Fitting a minibinder to a DUF4102 domain

The site on this bacterial DUF4102 domain-containing protein posed a problem of mixed chemistry. Aromatic rings and other nonpolar groups lay among acidic and basic side chains, so a binder had to cover greasy surface while accommodating charges of both signs.

Target sequence: MRKVINGKTYRTHTAQLIVTLPSPFPKTDNKWHETRLYRNQRGAYFLAGEGGASSRWAKITPSGAIAGEGIEPISKDEALAYAKYAGLSLNRFARAGFEPVEGH

Starting design, a 71-residue minibinder: SKEAIDAIAQVMEENIMQFIRLLAKKEIPPEELIKRRIKKFRKDLSKHVKDEKLVEEAIRAFEQILEIIAS

Predicted complex (target, then binder):
Amino acid sequence: MRKVINGKTYRTHTAQLIVTLPSPFPKTDNKWHETRLYRNQRGAYFLAGEGGASSRWAKITPSGAIAGEGIEPISKDEALAYAKYAGLSLNRFARAGFEPVEGH
Amino acid sequence: SKEAIDAIAQVMEENIMQFIRLLAKKEIPPEELIKRRIKKFRKDLSKHVKDEKLVEEAIRAFEQILEIIAS
């Protein structure tokens, strides 16, 4: 994936993959997404991903939202926060924290 | 229920992403931001989940996640 944003080029195939963000939804759900954090050779951080019509990557059309893909440049501080979030294995924490405790 | 757990997952993910953007702006002290975001998360979640025990469990998990992200 490649995009020019504010005169700067972002390319996933030449960037370093740092982490993949957790997605709590299966691919069959419109909320599904696959989002990855990258750092390019110039030290710029960006998110790149794809997802369903109810995801952050949805394409907004005049007739509604559809599945889409994109690139979002982010600050170093945002990138650090995303890395900490991804390091929590959040599917385990989020889902495990909500499941009833069955000690019986 | 599966519906309640899915709603919690969606609302939590949205609120974590909003928190990350606000945290990175460094305009509000992290401790104060966490308190504000917990209040918003409870409000958003209560629209979808009636089980108060499950809501409280979700809020505890959300707070722990935000504290680690902000550390």

Nothing here was measured at the bench; both the structures and the binding effects were computed. The binder began with its first and third helices against the target. Each variant was made from, and compared with, the best design so far, called the template.

1. E57W on the target: a probable impairment. Neither the binder's Glu57, in helix 3, nor the tryptophan replacing it held a steady contact with the target, so the contacts left this loss unexplained.

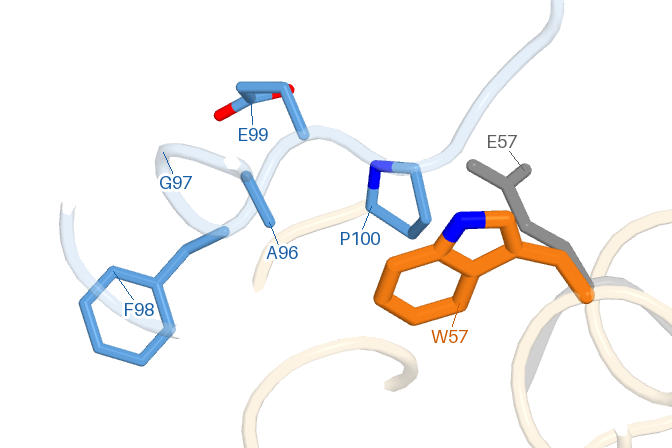
E57W near the target's Phe98 and Glu99, with the old side chain gray, the new one orange and target residues blue. Throughout, dashed lines are the polar contacts of just the one model drawn; a bond that most other predictions lack is treated as absent in the text.

2. The model said Q10E, I20L and R21Y together greatly weakened the interface. In the template's helix 1, Gln10 had rested on the target's Phe25 and Lys31, Ile20 on its Glu78, Ala81 and Tyr82, and Arg21 near its Arg56. The variant could not be placed reliably, and no single substitution could be blamed.

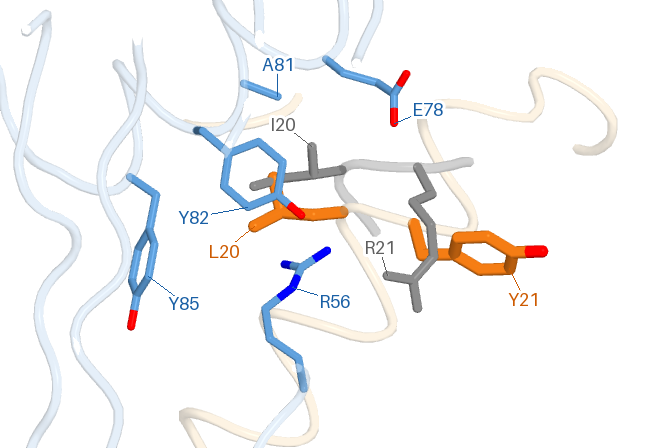
I20L and R21Y with the target's Arg56, Glu78, Ala81, Tyr82 and Tyr85.

3. Variant A24R behaved, in prediction, as a badly compromised binder. Ala24, late in helix 1, had sat against the target's Asp77 and Glu78. Arginine formed a salt bridge to Glu78, but left Asp77, and the binder shifted, pulling its Ile20 off Glu78. A long side chain apparently fitted poorly here despite its complementary charge.

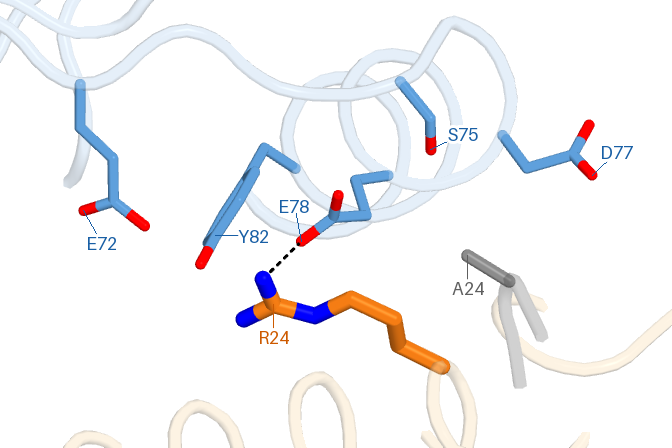
A24R with the target's Asp77, Glu78 and Tyr82.

4. The computed guess was that R21K strengthened binding. The binder's Arg21 had put positive charge near the target's Arg56, whereas lysine formed salt bridges with the target's Glu72 and Glu78. The charge was unchanged, so the benefit probably came from where it landed. This variant became the template.

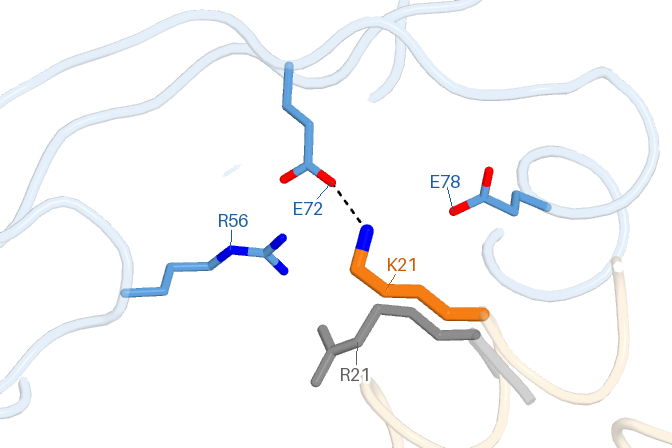
R21K with the target's Arg56, Glu72 and Glu78.

5. Put simply, I20N was predicted to make the binder stick far less tightly. Its Ile20 had nestled against the target's Glu78, Ala81 and Tyr82. Asparagine kept no steady contact, and the binder adopted a different pose. A polar amide was presumably a poor substitute for branched hydrocarbon against a methyl group and an aromatic ring.

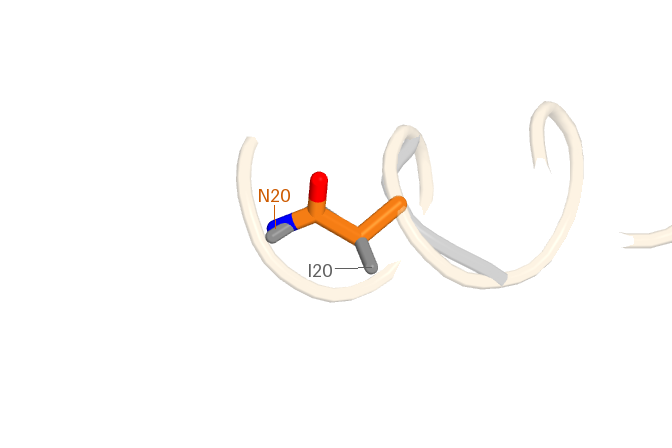
I20N, with the old binder laid onto the new pose and no target residue close enough to draw.

6. After M17W, the binder showed a predicted gain in affinity. In the template, Met17 of helix 1 had touched only the target's Arg56. Tryptophan kept that contact and reached the target's His33 and Tyr82. Its broad indole likely suited these flat ring and guanidinium groups better than a thin, flexible chain did. The substitution was carried forward.

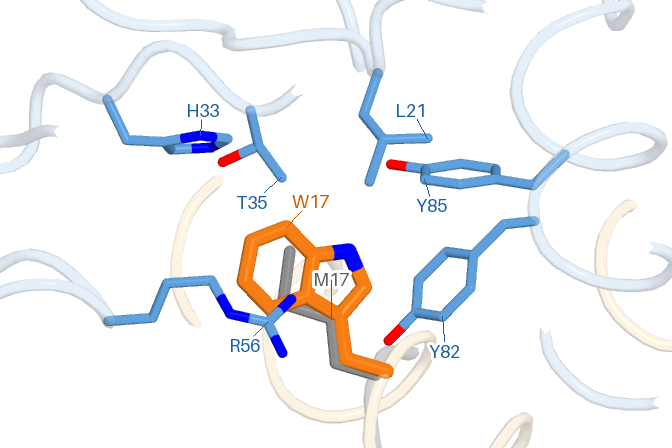
M17W with the target's His33, Arg56 and Tyr82.

7. I5W on the target: a probable wash. Ile5, early in the binder's first helix, had leaned on the target's Phe93, while tryptophan found no lasting partner. That contact seemed dispensable, and the template stayed unchanged.

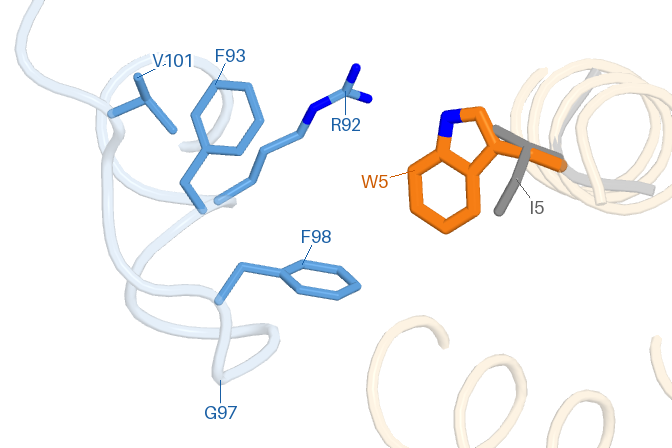
I5W with the target's Arg92, Phe93 and Phe98.

8. According to the model, S1H, I16L and I69L sharply weakened the interface. Binder position 1 stayed out of contact, and Leu16 met the target's Tyr85 as isoleucine had. Leu69 kept Tyr85 but traded the target's Ala81 for Lys84, while the binder shifted and its Ile65 left Tyr85. Side-chain branching may have mattered, though no substitution was isolated.

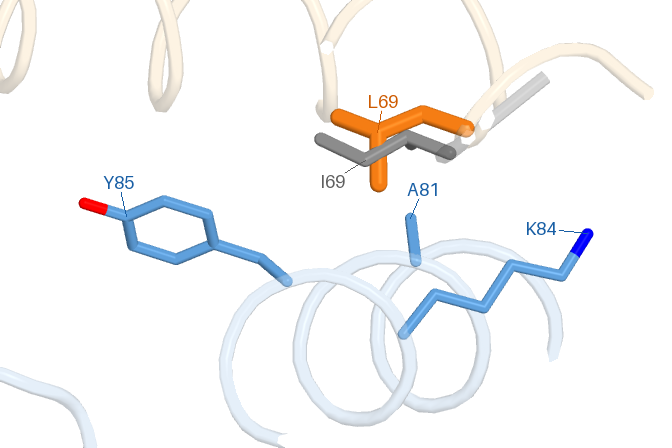
I69L with the target's Ala81, Lys84 and Tyr85.

9. Variant E57W, now made on the newer template, was modelled as an equivalent binder and was not kept. Here the binder's Glu57 had packed against the target's Arg92 and Phe93, forming a salt bridge with the arginine. Tryptophan lost these contacts, while the binder's Trp17 gained the target's Leu47, perhaps compensating. The same substitution could evidently fare differently in different backgrounds.

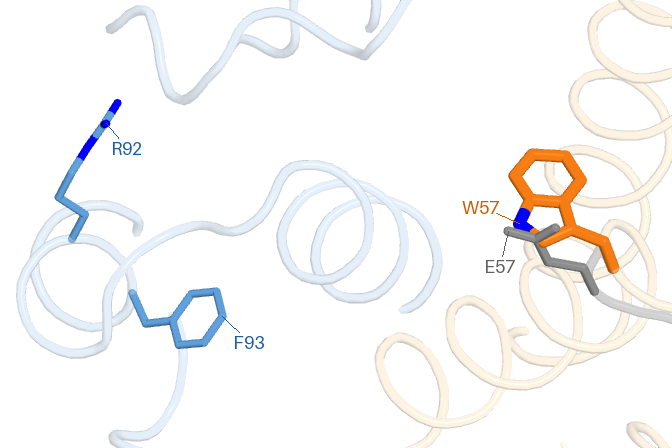
E57W with the target's Arg92 and Phe93.

10. The prediction was that E13A weakened binding greatly. Glu13, in helix 1, had packed against the target's His33 and hydrogen-bonded to it. Alanine, unable to make that bond, touched the target's Pro24 instead. The binder moved, and its Asp6 and Ala9 came off the target's Phe25, suggesting that the glutamate had held the helix in register.

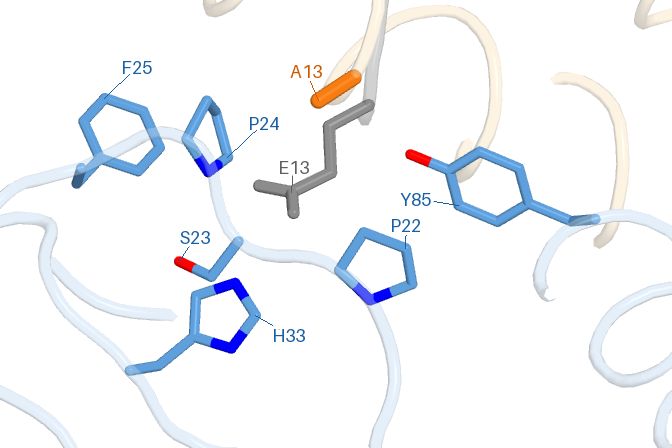
E13A with the target's Pro24, Phe25 and His33.

11. In short, I20D was expected to loosen the binder's grip drastically. The packing of its Ile20 on the target's Glu78, Ala81 and Tyr82 gave way to no trustworthy pose at all. Like asparagine, aspartate removed nonpolar surface, and its charge would probably also repel Glu78.

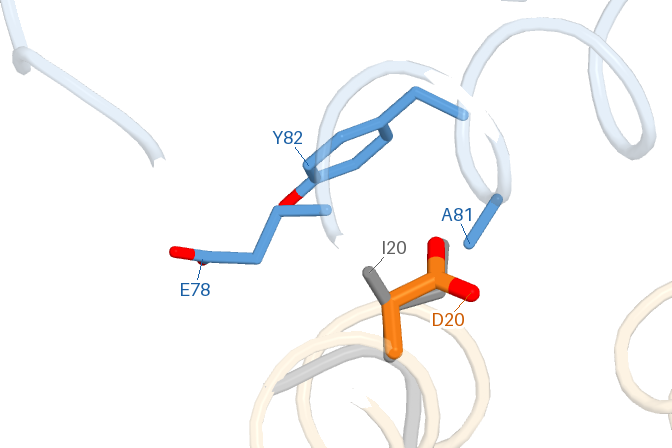
I20D laid onto the earlier design's pose, with the target's Glu78, Ala81 and Tyr82.

12. After L54I, computed affinity was on a par with the template's. The binder's Leu54, in helix 3, had touched the target's Phe93, and isoleucine did not do so steadily. As with I5W, losing that ring appeared to cost little. The template was retained.

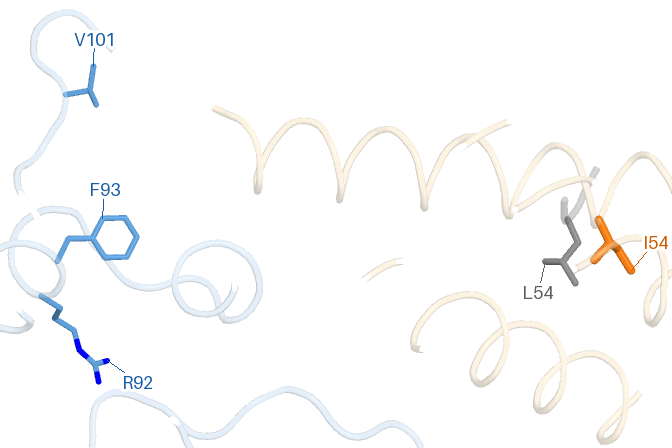
L54I with the target's Arg92, Phe93 and Val101.

13. Q10Y, E57K and I65T on the target: a probable improvement. Like glutamine, the binder's Tyr10 packed on the target's Phe25 and Lys31 and hydrogen-bonded to its Ser54 backbone, perhaps with a better fit from the ring. Lys57 gave up the target's Arg92 and Phe93 and only grazed its Phe98. Thr65 kept isoleucine's contacts with the target's Tyr85 and Leu88. The credit could not be divided, and all three entered the template.

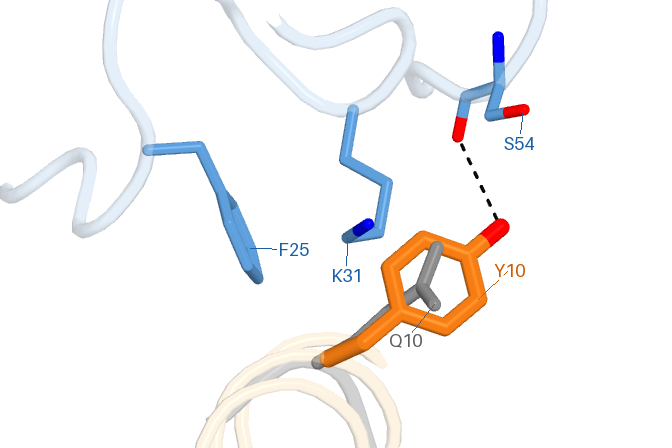
Q10Y with the target's Phe25, Lys31 and Ser54.

14. The model had I69Y weakening the interface severely. Near the end of the binder's helix 3, tyrosine met the target's Ala81 and Tyr85 just as isoleucine had, so the contacts alone did not explain the drop. The larger, polar-tipped ring may have fitted poorly in a space suited to isoleucine.

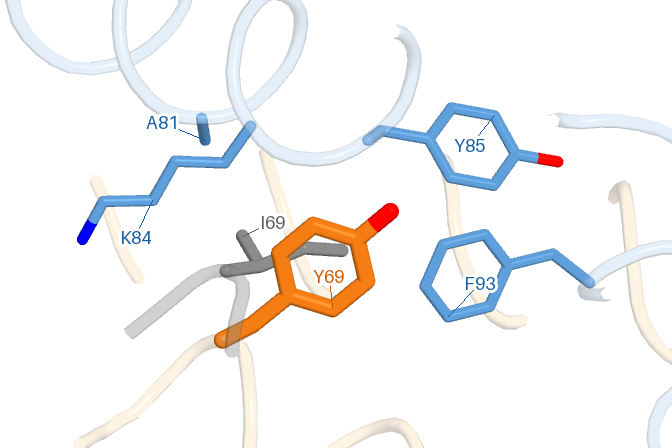
I69Y with the target's Ala81, Lys84 and Tyr85.

15. The variant with I8V, W17Y and A58G was predicted to match the template, and did not replace it. Binder positions 8 and 58 lost their contact with the target's Phe98, already faint for Ala58. Where Trp17 had packed on the target's His33 and Arg56, tyrosine hydrogen-bonded to His33 and packed on Arg56 and Tyr82. Another aromatic thus seemed workable, at least in this combination.

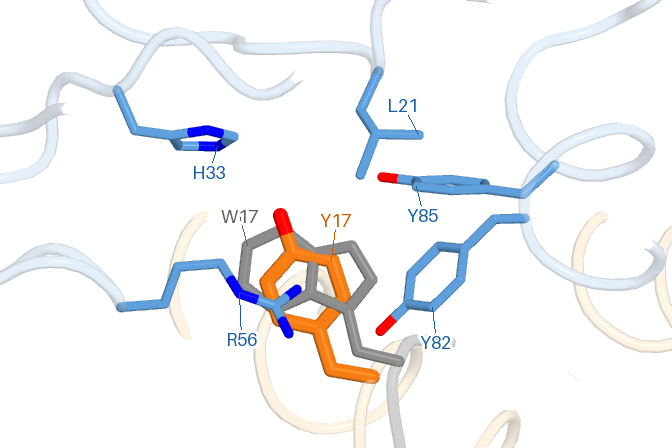
W17Y with the target's His33, Arg56 and Tyr82.

16. By computation, A24Q weakened binding. The binder's glutamine kept alanine's contact with the target's Glu78 but lost Asp77, as arginine had. With both a charged and a neutral replacement faring worse, size looked like the shared problem.

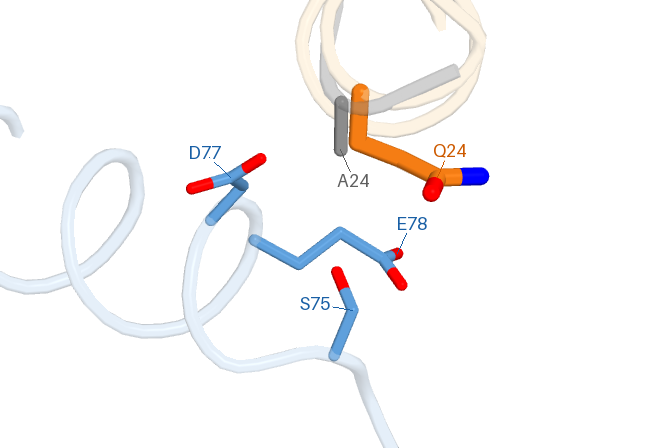
A24Q with the target's Ser75, Asp77 and Glu78.

17. Put simply, I8M left the binder predicted to stick about as before. Methionine in helix 1 did not maintain isoleucine's contact with the target's Phe98, another hint that this edge contributed little. The template stood.

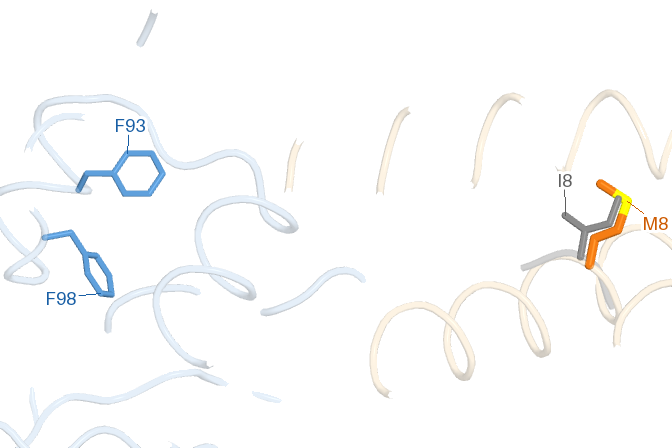
I8M with the target's Phe93 and Phe98.

18. After A61K, modelled affinity was essentially level. The binder's Ala61, in helix 3, had only brushed the target's Phe98, and lysine found no regular partner. With apparently little to lose or gain there, the substitution was not kept.

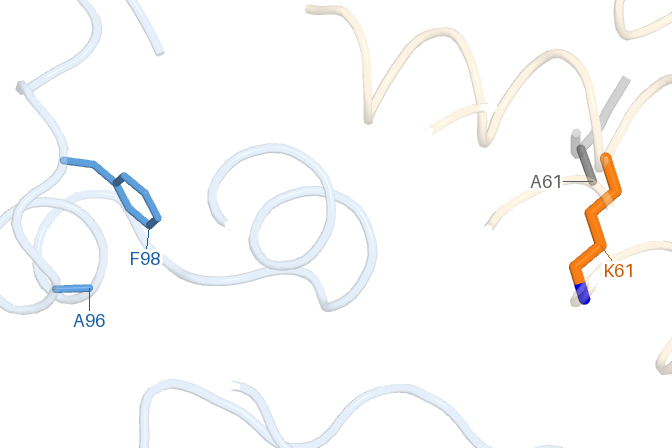
A61K with the target's Ala96 and Phe98.

19. I5L, K26Y and S71P on the target: a probable impairment. Binder position 5 lost a faint touch on the target's Phe98. In the loop after helix 1, Tyr26 lost lysine's salt bridge to the target's Asp77. At the binder's C-terminus, proline barely reached the target's Lys84, to which Ser71 had made a backbone hydrogen bond. Either polar loss could have mattered, but neither was tested alone.

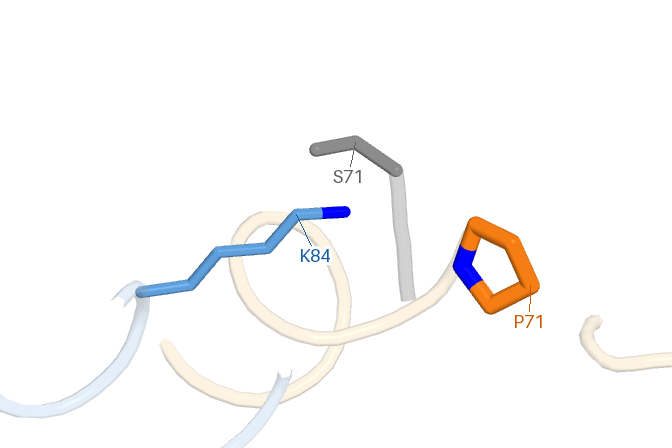
S71P with the target's Lys84, the old binder laid onto the new pose.

The best design was variant 13, carrying Q10Y, M17W, R21K, E57K and I65T. It had a confidently modelled interface and was predicted to bind far better than the starting design.

Final sequence: SKEAIDAIAYVMEENIWQFIKLLAKKEIPPEELIKRRIKKFRKDLSKHVKDEKLVEKAIRAFEQTLEIIAS

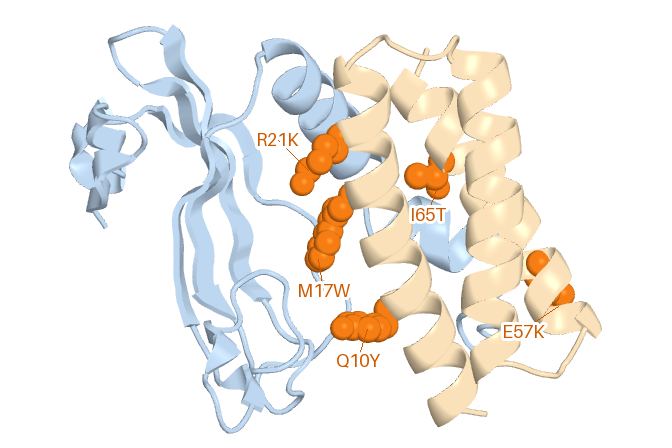
The final complex, with the target pale blue, the binder pale orange and the side chains that differ from the start as orange spheres.

For this target, the predictions favored a first helix with nonpolar isoleucine at position 20 against the target's Glu78, Ala81 and Tyr82, hydrogen-bonding glutamate at 13 for its His33, and a broad aromatic at 17 over its His33 and Arg56. They favored small alanine at 24, and lysine over arginine at 21, although the Lys21 salt bridges were not evident in the final model. The binder's Tyr10 suited the target's Phe25 and Lys31, but was only tested in combination.

Around the target's Tyr85 and Leu88, the preferred design used isoleucines at binder positions 16, 68 and 69, with threonine at 65. It also kept Lys26 and Ser71 as polar links to the target's Asp77 and Lys84. Contacts with the target's Phe93 and Phe98 seemed largely optional. The predictions argued against polar residues at binder position 20, long side chains at 24, tyrosine at 69, and trimming Glu13 to alanine.